Side-chain substitutions in a minibinder against a cupin domain

The binder covers a surface of strands and loops on the (S)-ureidoglycine aminohydrolase cupin domain-containing protein. The strands offer aromatic and aliphatic side chains mixed with charged ones, and the neighboring loops carry several acidic residues. All structures and binding effects here are computed predictions, not measurements.

Target sequence: MAHFVRFDREDLPPPEMSAPSPEKVLAGDPRFTLWTLDADMDETRFAGYWASTPGTWRVSYDEWEYCTLVEGHAIVKEDGKEAVHLHPGDHFIFRPGYTGQWQVVEPVLKTFVVIMSAR

Starting sequence of the 72-residue minibinder: EPLFSSSDSYIVRVAQARRMRRAFEIALRDNGRYADIAARILAFLDAGDFEGALDYFNRNKSPELDEWLAQQ

Modelled complex:
Amino acid sequence: MAHFVRFDREDLPPPEMSAPSPEKVLAGDPRFTLWTLDADMDETRFAGYWASTPGTWRVSYDEWEYCTLVEGHAIVKEDGKEAVHLHPGDHFIFRPGYTGQWQVVEPVLKTFVVIMSAR
Amino acid sequence: EPLFSSSDSYIVRVAQARRMRRAFEIALRDNGRYADIAARILAFLDAGDFEGALDYFNRNKSPELDEWLAQQ
């Protein structure tokens, strides 16, 4: 069992495909692709790549999530806050309790690390 | 406190579905007092319906079930 894991776009596991629940969609028809590259046994810590096609949808999160944007252009808007444009090279965190929306302007690819919070 | 997250993150939903499946496959295999609940939850998960599985779990959970799950 290897203890070093490199994020390598040329050697990805089979993806999982999804989309936001229709009632959360504000615009477009966004489609998600998820590649889980590492996860602990209890699924409390996991990491990988996530991608989305253009669209706008609402989210409410209860996890801690660190992300890097690799490709594309997105706008995140926390409720009550100004919108923030995200471009390749940006690093960002969603803290537990985040409510807001994503807008994917150009198809995005991001890395993520999720740590599930006490609830 | 919820045992399984209802986050709108689809990253989290996939992970929670895997976690829920592992736990309830144990409950089904034990064929005890939680086998019927487990069978229904696993049917939702087999259909790709995590929201249905979570709804069913939350409507049918008990402190005893939560404690049992935490020990697996």

The binder makes contact mainly through its N-terminal loop and first helix. In the loop, S5, S7, D8 and S9 meet target K24 and the stretch from V59 to E63. On the helix, Y10, I11, V12, V14 and A15 rest against mostly nonpolar side chains, while R18, R19 and R22 gather around target E43. Each design is compared with the parent sequence, the best one up to that point, and its substitutions are kept only if it improves on that parent.

With S7->Q and R18->E, the first design is predicted to bind far worse. In the parent, S7 hydrogen-bonds to target E63, and R18 forms a salt bridge with target E16, bonds to T36 and lies against E43. The variant has no reliable pose, but a glutamate among those acids would plausibly be repelled.

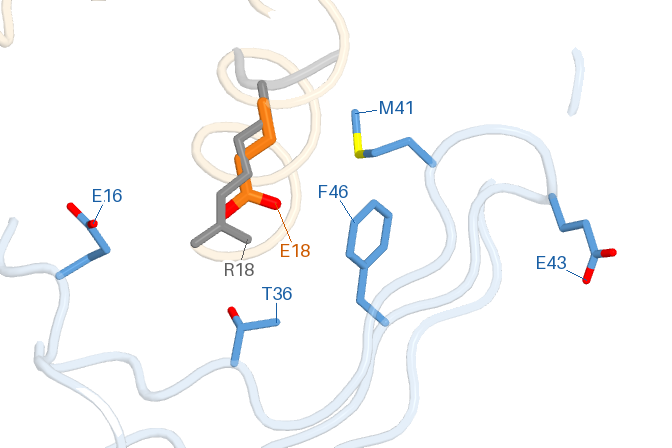
R18->E near target E16, T36 and E43, with the old side chain gray, the new one orange and target residues blue. In every panel, a dashed line is a polar contact in that particular model; the text follows the consensus of the predictions, so the two can differ.

The pair S5->T and Q16->F is predicted to bind worse. Binder S5 hydrogen-bonds to target D62, whereas Q16 only grazes target E43 and M116. Both replacements add bulk, but the new complex is too uncertain to show which is responsible.

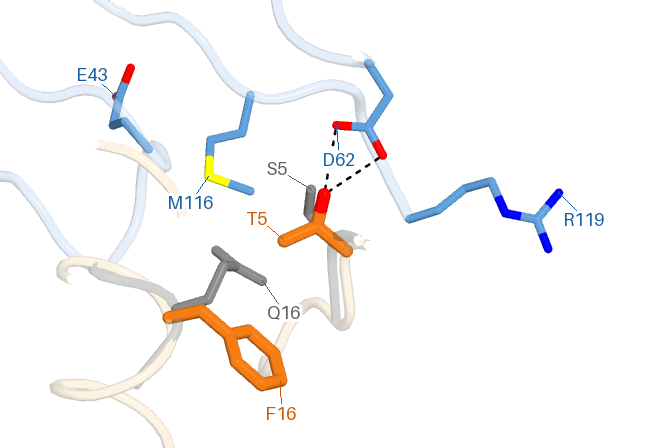
S5->T and Q16->F, with target E43, D62 and M116.

Combining F4->E with D8->V also gives worse predicted binding. Binder F4 hardly meets the target, but D8 forms a salt bridge with target K24, packs against V59 and hydrogen-bonds to the backbone of S60. No dependable pose emerges, though losing the aspartate's charge seems the likelier cause.

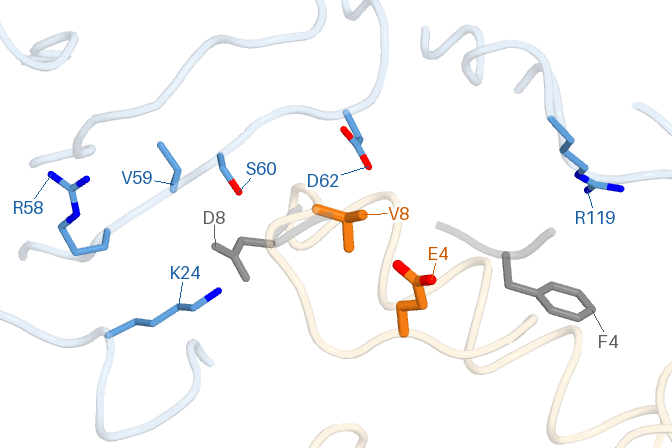
D8->V and F4->E, with target K24, V59, S60 and R119.

A design carrying E1->R and S6->K is predicted to bind about as well as the parent sequence, which stays in place. R1 packs against target A118 and bonds to its backbone, while binder P2 loses a backbone hydrogen bond to target R119, perhaps an even trade. Position 6 only brushes target D62 with either side chain.

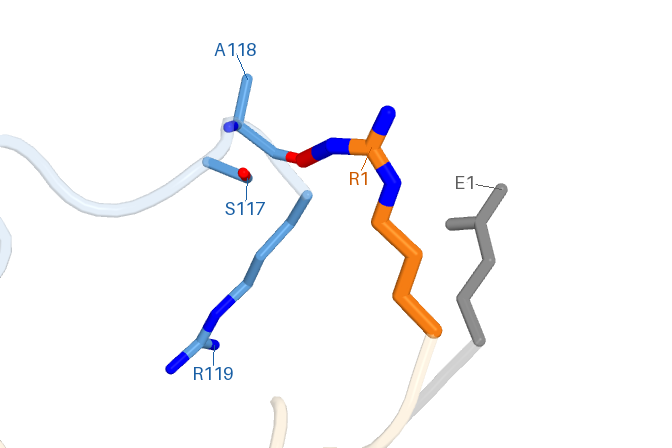
E1->R beside target S117, A118 and R119.

Substituting Y10->R and I11->E in the first helix yields a design predicted to bind better. R10 keeps the tyrosine's packing against target F32, but hydrogen-bonds to the backbone of A19 instead of to S21. I11 sits among target L34, F46, W50 and F112; E11 still touches L34 and F112 and adds a salt bridge to target K110, despite lying close to acidic E65. A charge can suit a largely nonpolar site when it finds a partner there, which may explain the gain, although neither substitution is tested alone. Polar contacts from binder S9, R13 and R18 to target E63, S21 and E16, respectively, are lost. This design becomes the parent sequence.

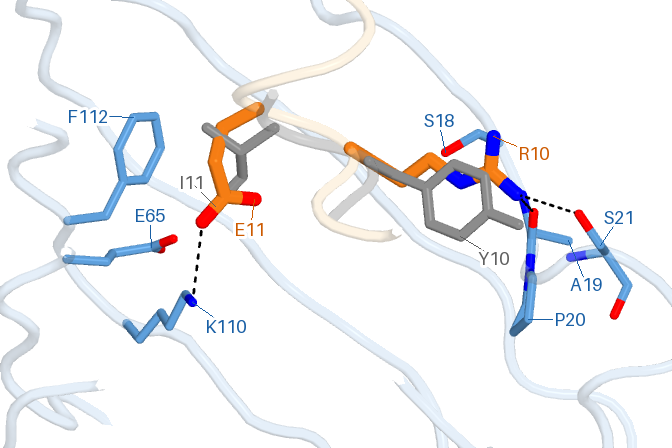
I11->E and Y10->R, with target A19, S21, E65, K110 and F112.

On this background, S7->N with R18->V is predicted to bind far worse. The parent's S7 bonds to target E63, and its R18 now forms a salt bridge with target E43. Valine cannot make that bridge and asparagine may fit the serine's place poorly, but the variant cannot be placed reliably enough to tell.

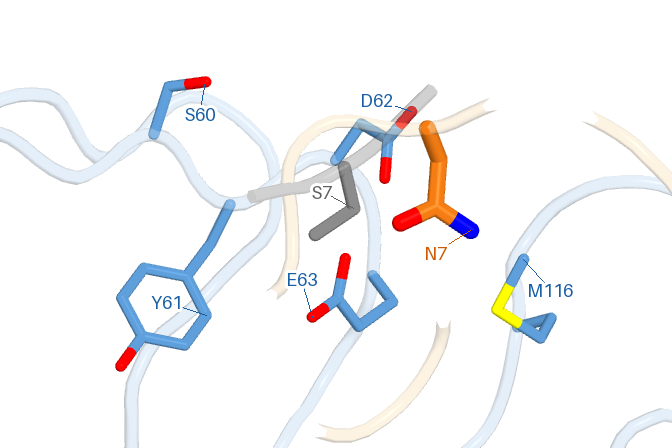
S7->N near target S60, D62 and E63.

For S9->K with V12->L, predicted binding is also far worse. Binder S9 lies against target Y61, and V12 against target F46, E63 and M116. Larger side chains may overcrowd these sites, though there is no trustworthy pose to confirm it.

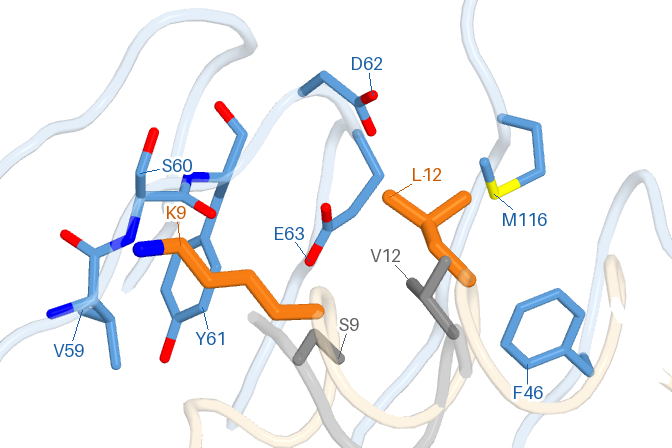
S9->K and V12->L laid onto the parent's pose, with target F46, Y61, E63 and M116.

The design with R18->K and A70->R is predicted to bind better. K18 stays against target E43 but lacks the arginine's salt bridge. In the fourth helix, where A70 has no lasting contact, R70 reaches the backbone of target R119 with a hydrogen bond, and binder R19 gains packing against target D42. These additions may outweigh the lost bridge, and both substitutions enter the parent sequence.

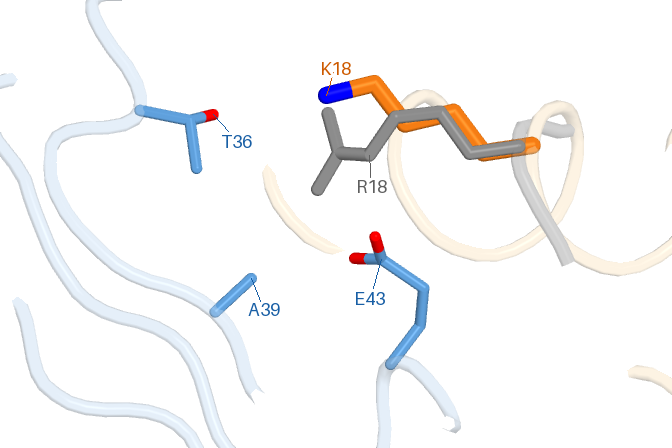
R18->K beside target T36, A39 and E43.

Making V14->A together with the reversal K18->R gives better predicted binding. R18 regains its salt bridge to target E43. A14 only skims target E16 and L34, where valine packs, and binder E11 also loses its packing against L34. The restored bridge is a plausible source of the gain, which would suggest that the preceding design owes more to R70 than to lysine, but the alanine may contribute too. The parent sequence now carries R10, E11, A14 and R70, with arginine back at position 18.

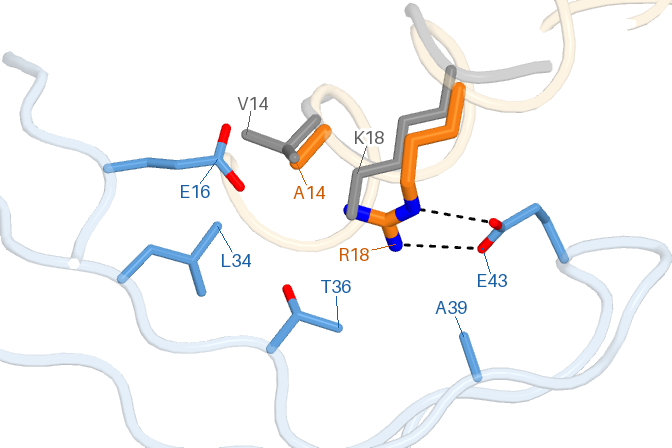
K18->R and V14->A, with target E16, L34 and E43.

With S5->E and E11->D, the binder is predicted to bind far worse, and its placement becomes uncertain. Aspartate keeps the charge of E11 but is one carbon shorter, so it may fail to reach target K110. Meanwhile, E5 puts an acid where serine bonds to acidic target D62. Either could account for the drop.

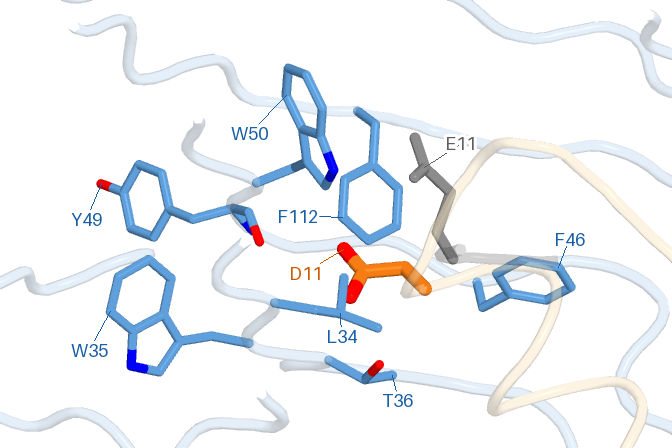
E11->D laid onto the parent's pose, among target L34, F46, W50 and F112.

Pairing S7->H with R22->W leads to worse predicted binding. H7 bonds to target D62 instead of E63, and the binder's loop loses hydrogen bonds from P2, S5 and the backbone of D8. W22 makes no stable contact, whereas arginine bonds to the backbone of target M41. New contacts from binder E11 to target W50 and from binder R18 to target T36 apparently do not compensate.

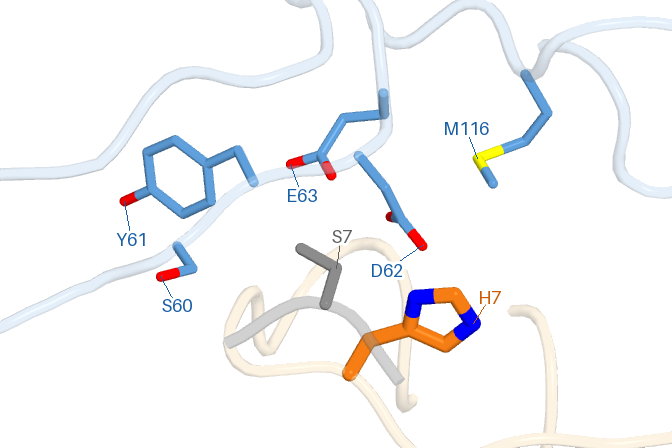
S7->H beside target S60, D62 and E63.

A design bearing D8->M and R10->K is predicted to bind far worse. Methionine cannot replace the salt bridge from D8 to target K24. Lysine keeps the charge of R10 but lacks its flat guanidinium group, which may matter for packing against target S18 and F32 and bonding to A19. Without a credible pose, both explanations remain inferences.

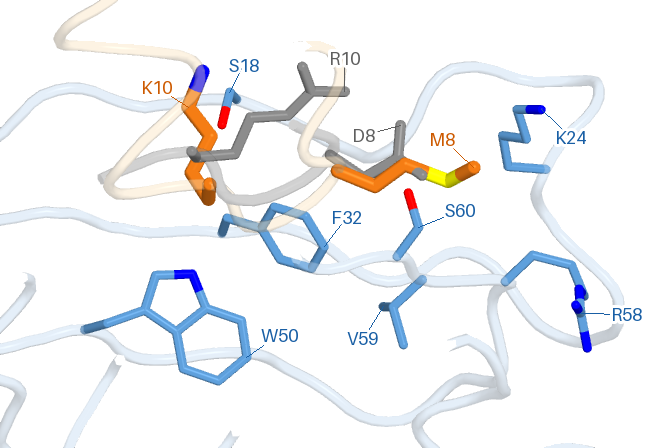
D8->M and R10->K, with target S18, K24, F32 and S60.

Introducing two glycines, R10->G and Q16->G, makes predicted binding far worse. G10 gives up the bond to target A19 and scarcely reaches F32, and binder D8 no longer packs against target K24, although the loop gains bonds to target S60. Q16 has little contact to lose, which points toward position 10, but glycines may also destabilize the helix.

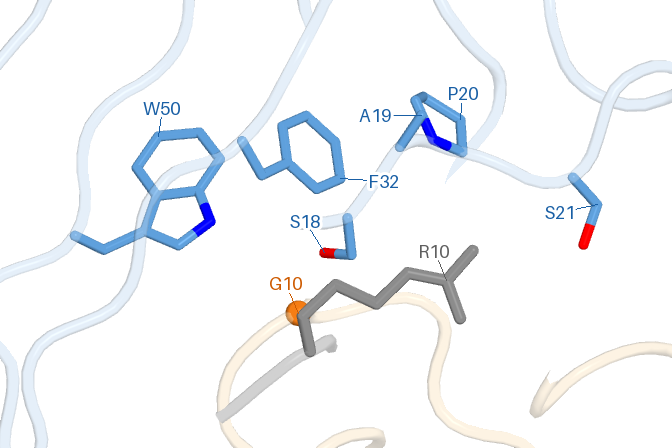
R10->G near target S18, A19 and F32.

The combination R10->Y and E11->P is predicted to bind far worse as well. Y10 touches target F32 without bonding to A19. P11 packs against target L34, F46 and F112 but cannot pair with K110, and proline may distort the helix. Nonpolar contact here does not seem to replace the lost polar bonds.

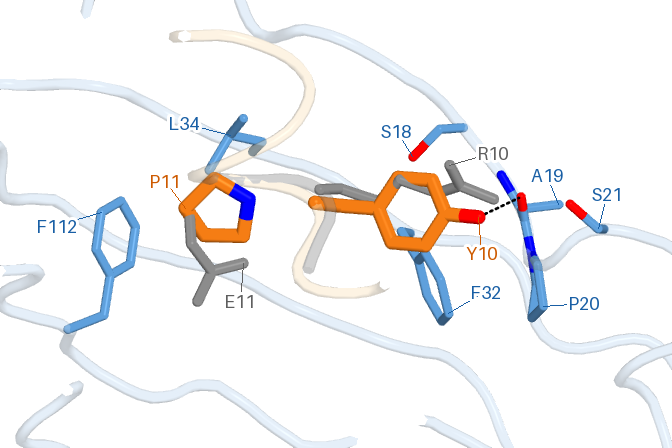
E11->P and R10->Y, with target A19, F32, L34 and F112.

Two charge reversals, E1->R and R19->E, give a design predicted to bind worse. E19 turns a close approach of like charges into a salt bridge with target R119, which looks favorable. However, the parent's E1 now has its own bridge to R119, which R1 trades for contact with target A118, and the bond from binder P2 disappears too. The contacts do not clearly explain the net loss.

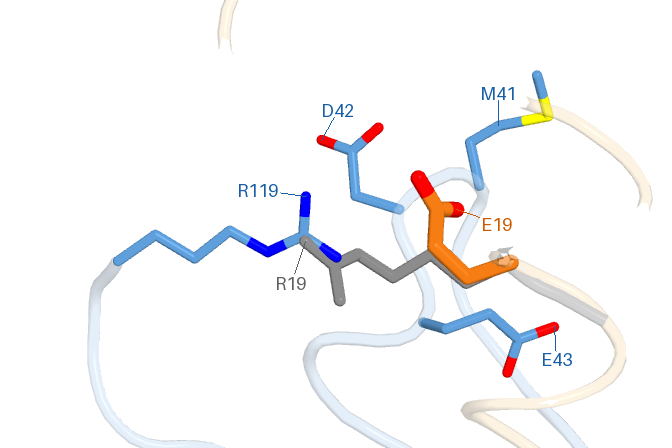
R19->E near target D42, E43 and R119.

When E11->S accompanies R18->E, the design is predicted to bind far worse. In the parent, these helix positions form salt bridges, E11 with target K110 and R18 with target E43. Serine lacks both the charge and the length to pair with K110, and a glutamate at 18 would face another acid. Losing these pairings is a likely explanation, although the modelled complex is too uncertain to show the new contacts.

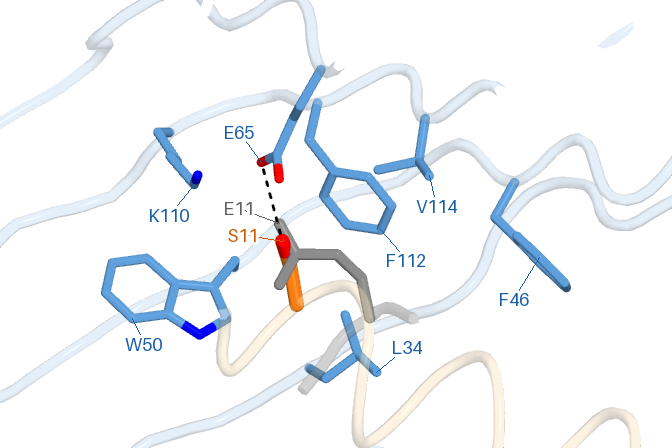
E11->S among target L34, E65, K110 and F112.

For E1->K with S7->T, the prediction is worse binding. K1 forms a salt bridge with target E63, replacing the one from E1 to target R119. T7 leaves E63 to bond with the backbone of target S60 and lean on D62. Hydrogen bonds from binder P2 and E51 vanish, suggesting that small changes in the loop can shift the wider interface.

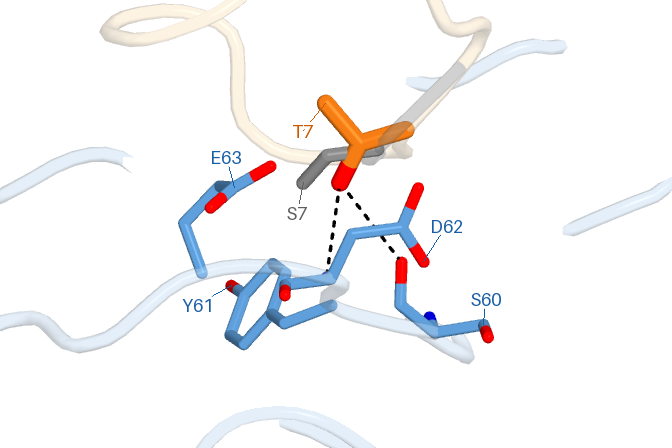
S7->T beside target S60, D62 and E63.

The design with R13->Q and R19->Q is predicted to bind worse. Position 13 loses its faint contact with target S21, while Q19 stays against target E43 and adds a bond to the backbone of D42. Binder P2 loses its bond to target R119, and R10 its packing against target S18. Removing positive charge near an acidic loop may contribute, but the cause is unclear.

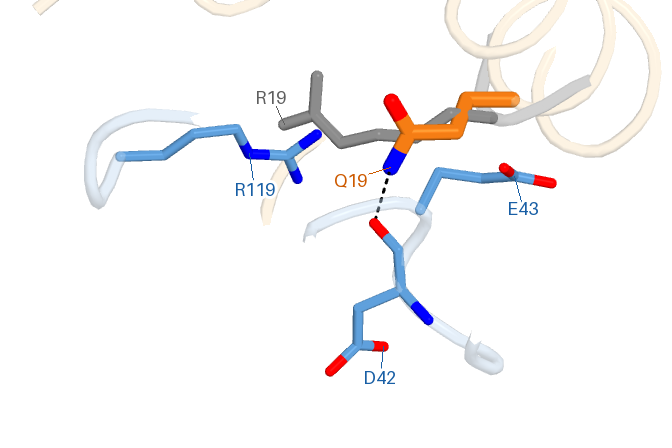
R19->Q near target D42, E43 and R119.

The best design of the series differs from the start by Y10->R, I11->E, V14->A and A70->R. It is predicted to bind far better than the starting design, with a confidently modelled interface.

Its sequence is: EPLFSSSDSREVRAAQARRMRRAFEIALRDNGRYADIAARILAFLDAGDFEGALDYFNRNKSPELDEWLRQQ

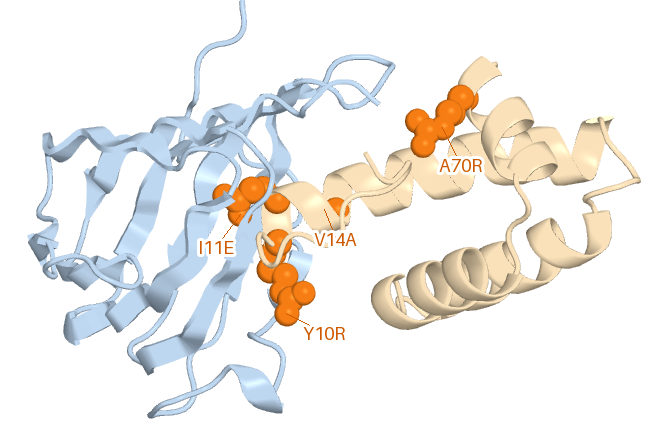
The whole final complex, with the target pale blue, the binder pale orange and side chains that differ from the start as orange spheres.

For this target, the predictions favor a first helix that combines packing with long, charged side chains. These are arginine at position 10 against target F32 and the A19 backbone, glutamate at 11 reaching target K110, and arginine at 18 paired with target E43. Compact V12 and A15 cover target F46, alanine suffices at 14, and arginines at 19 and 22 line the target loop from M41 to E43. Arginine at 70 accompanies a predicted gain, though it holds no steady contact in the final complex. In the binder's N-terminal loop, the predictions favor small serines at 5, 7 and 9 along target Y61 to E63, and aspartate at 8 to engage target K24 and S60.

Because the substitutions come in pairs, advice on any single position is tentative. The patterns that accompany worse predicted binding are larger side chains at binder positions 5, 7, 9 and 12, nonpolar residues at 8, glycine or lysine at 10, short side chains or proline at 11, and loss of positive charge at 18, 19 or 22.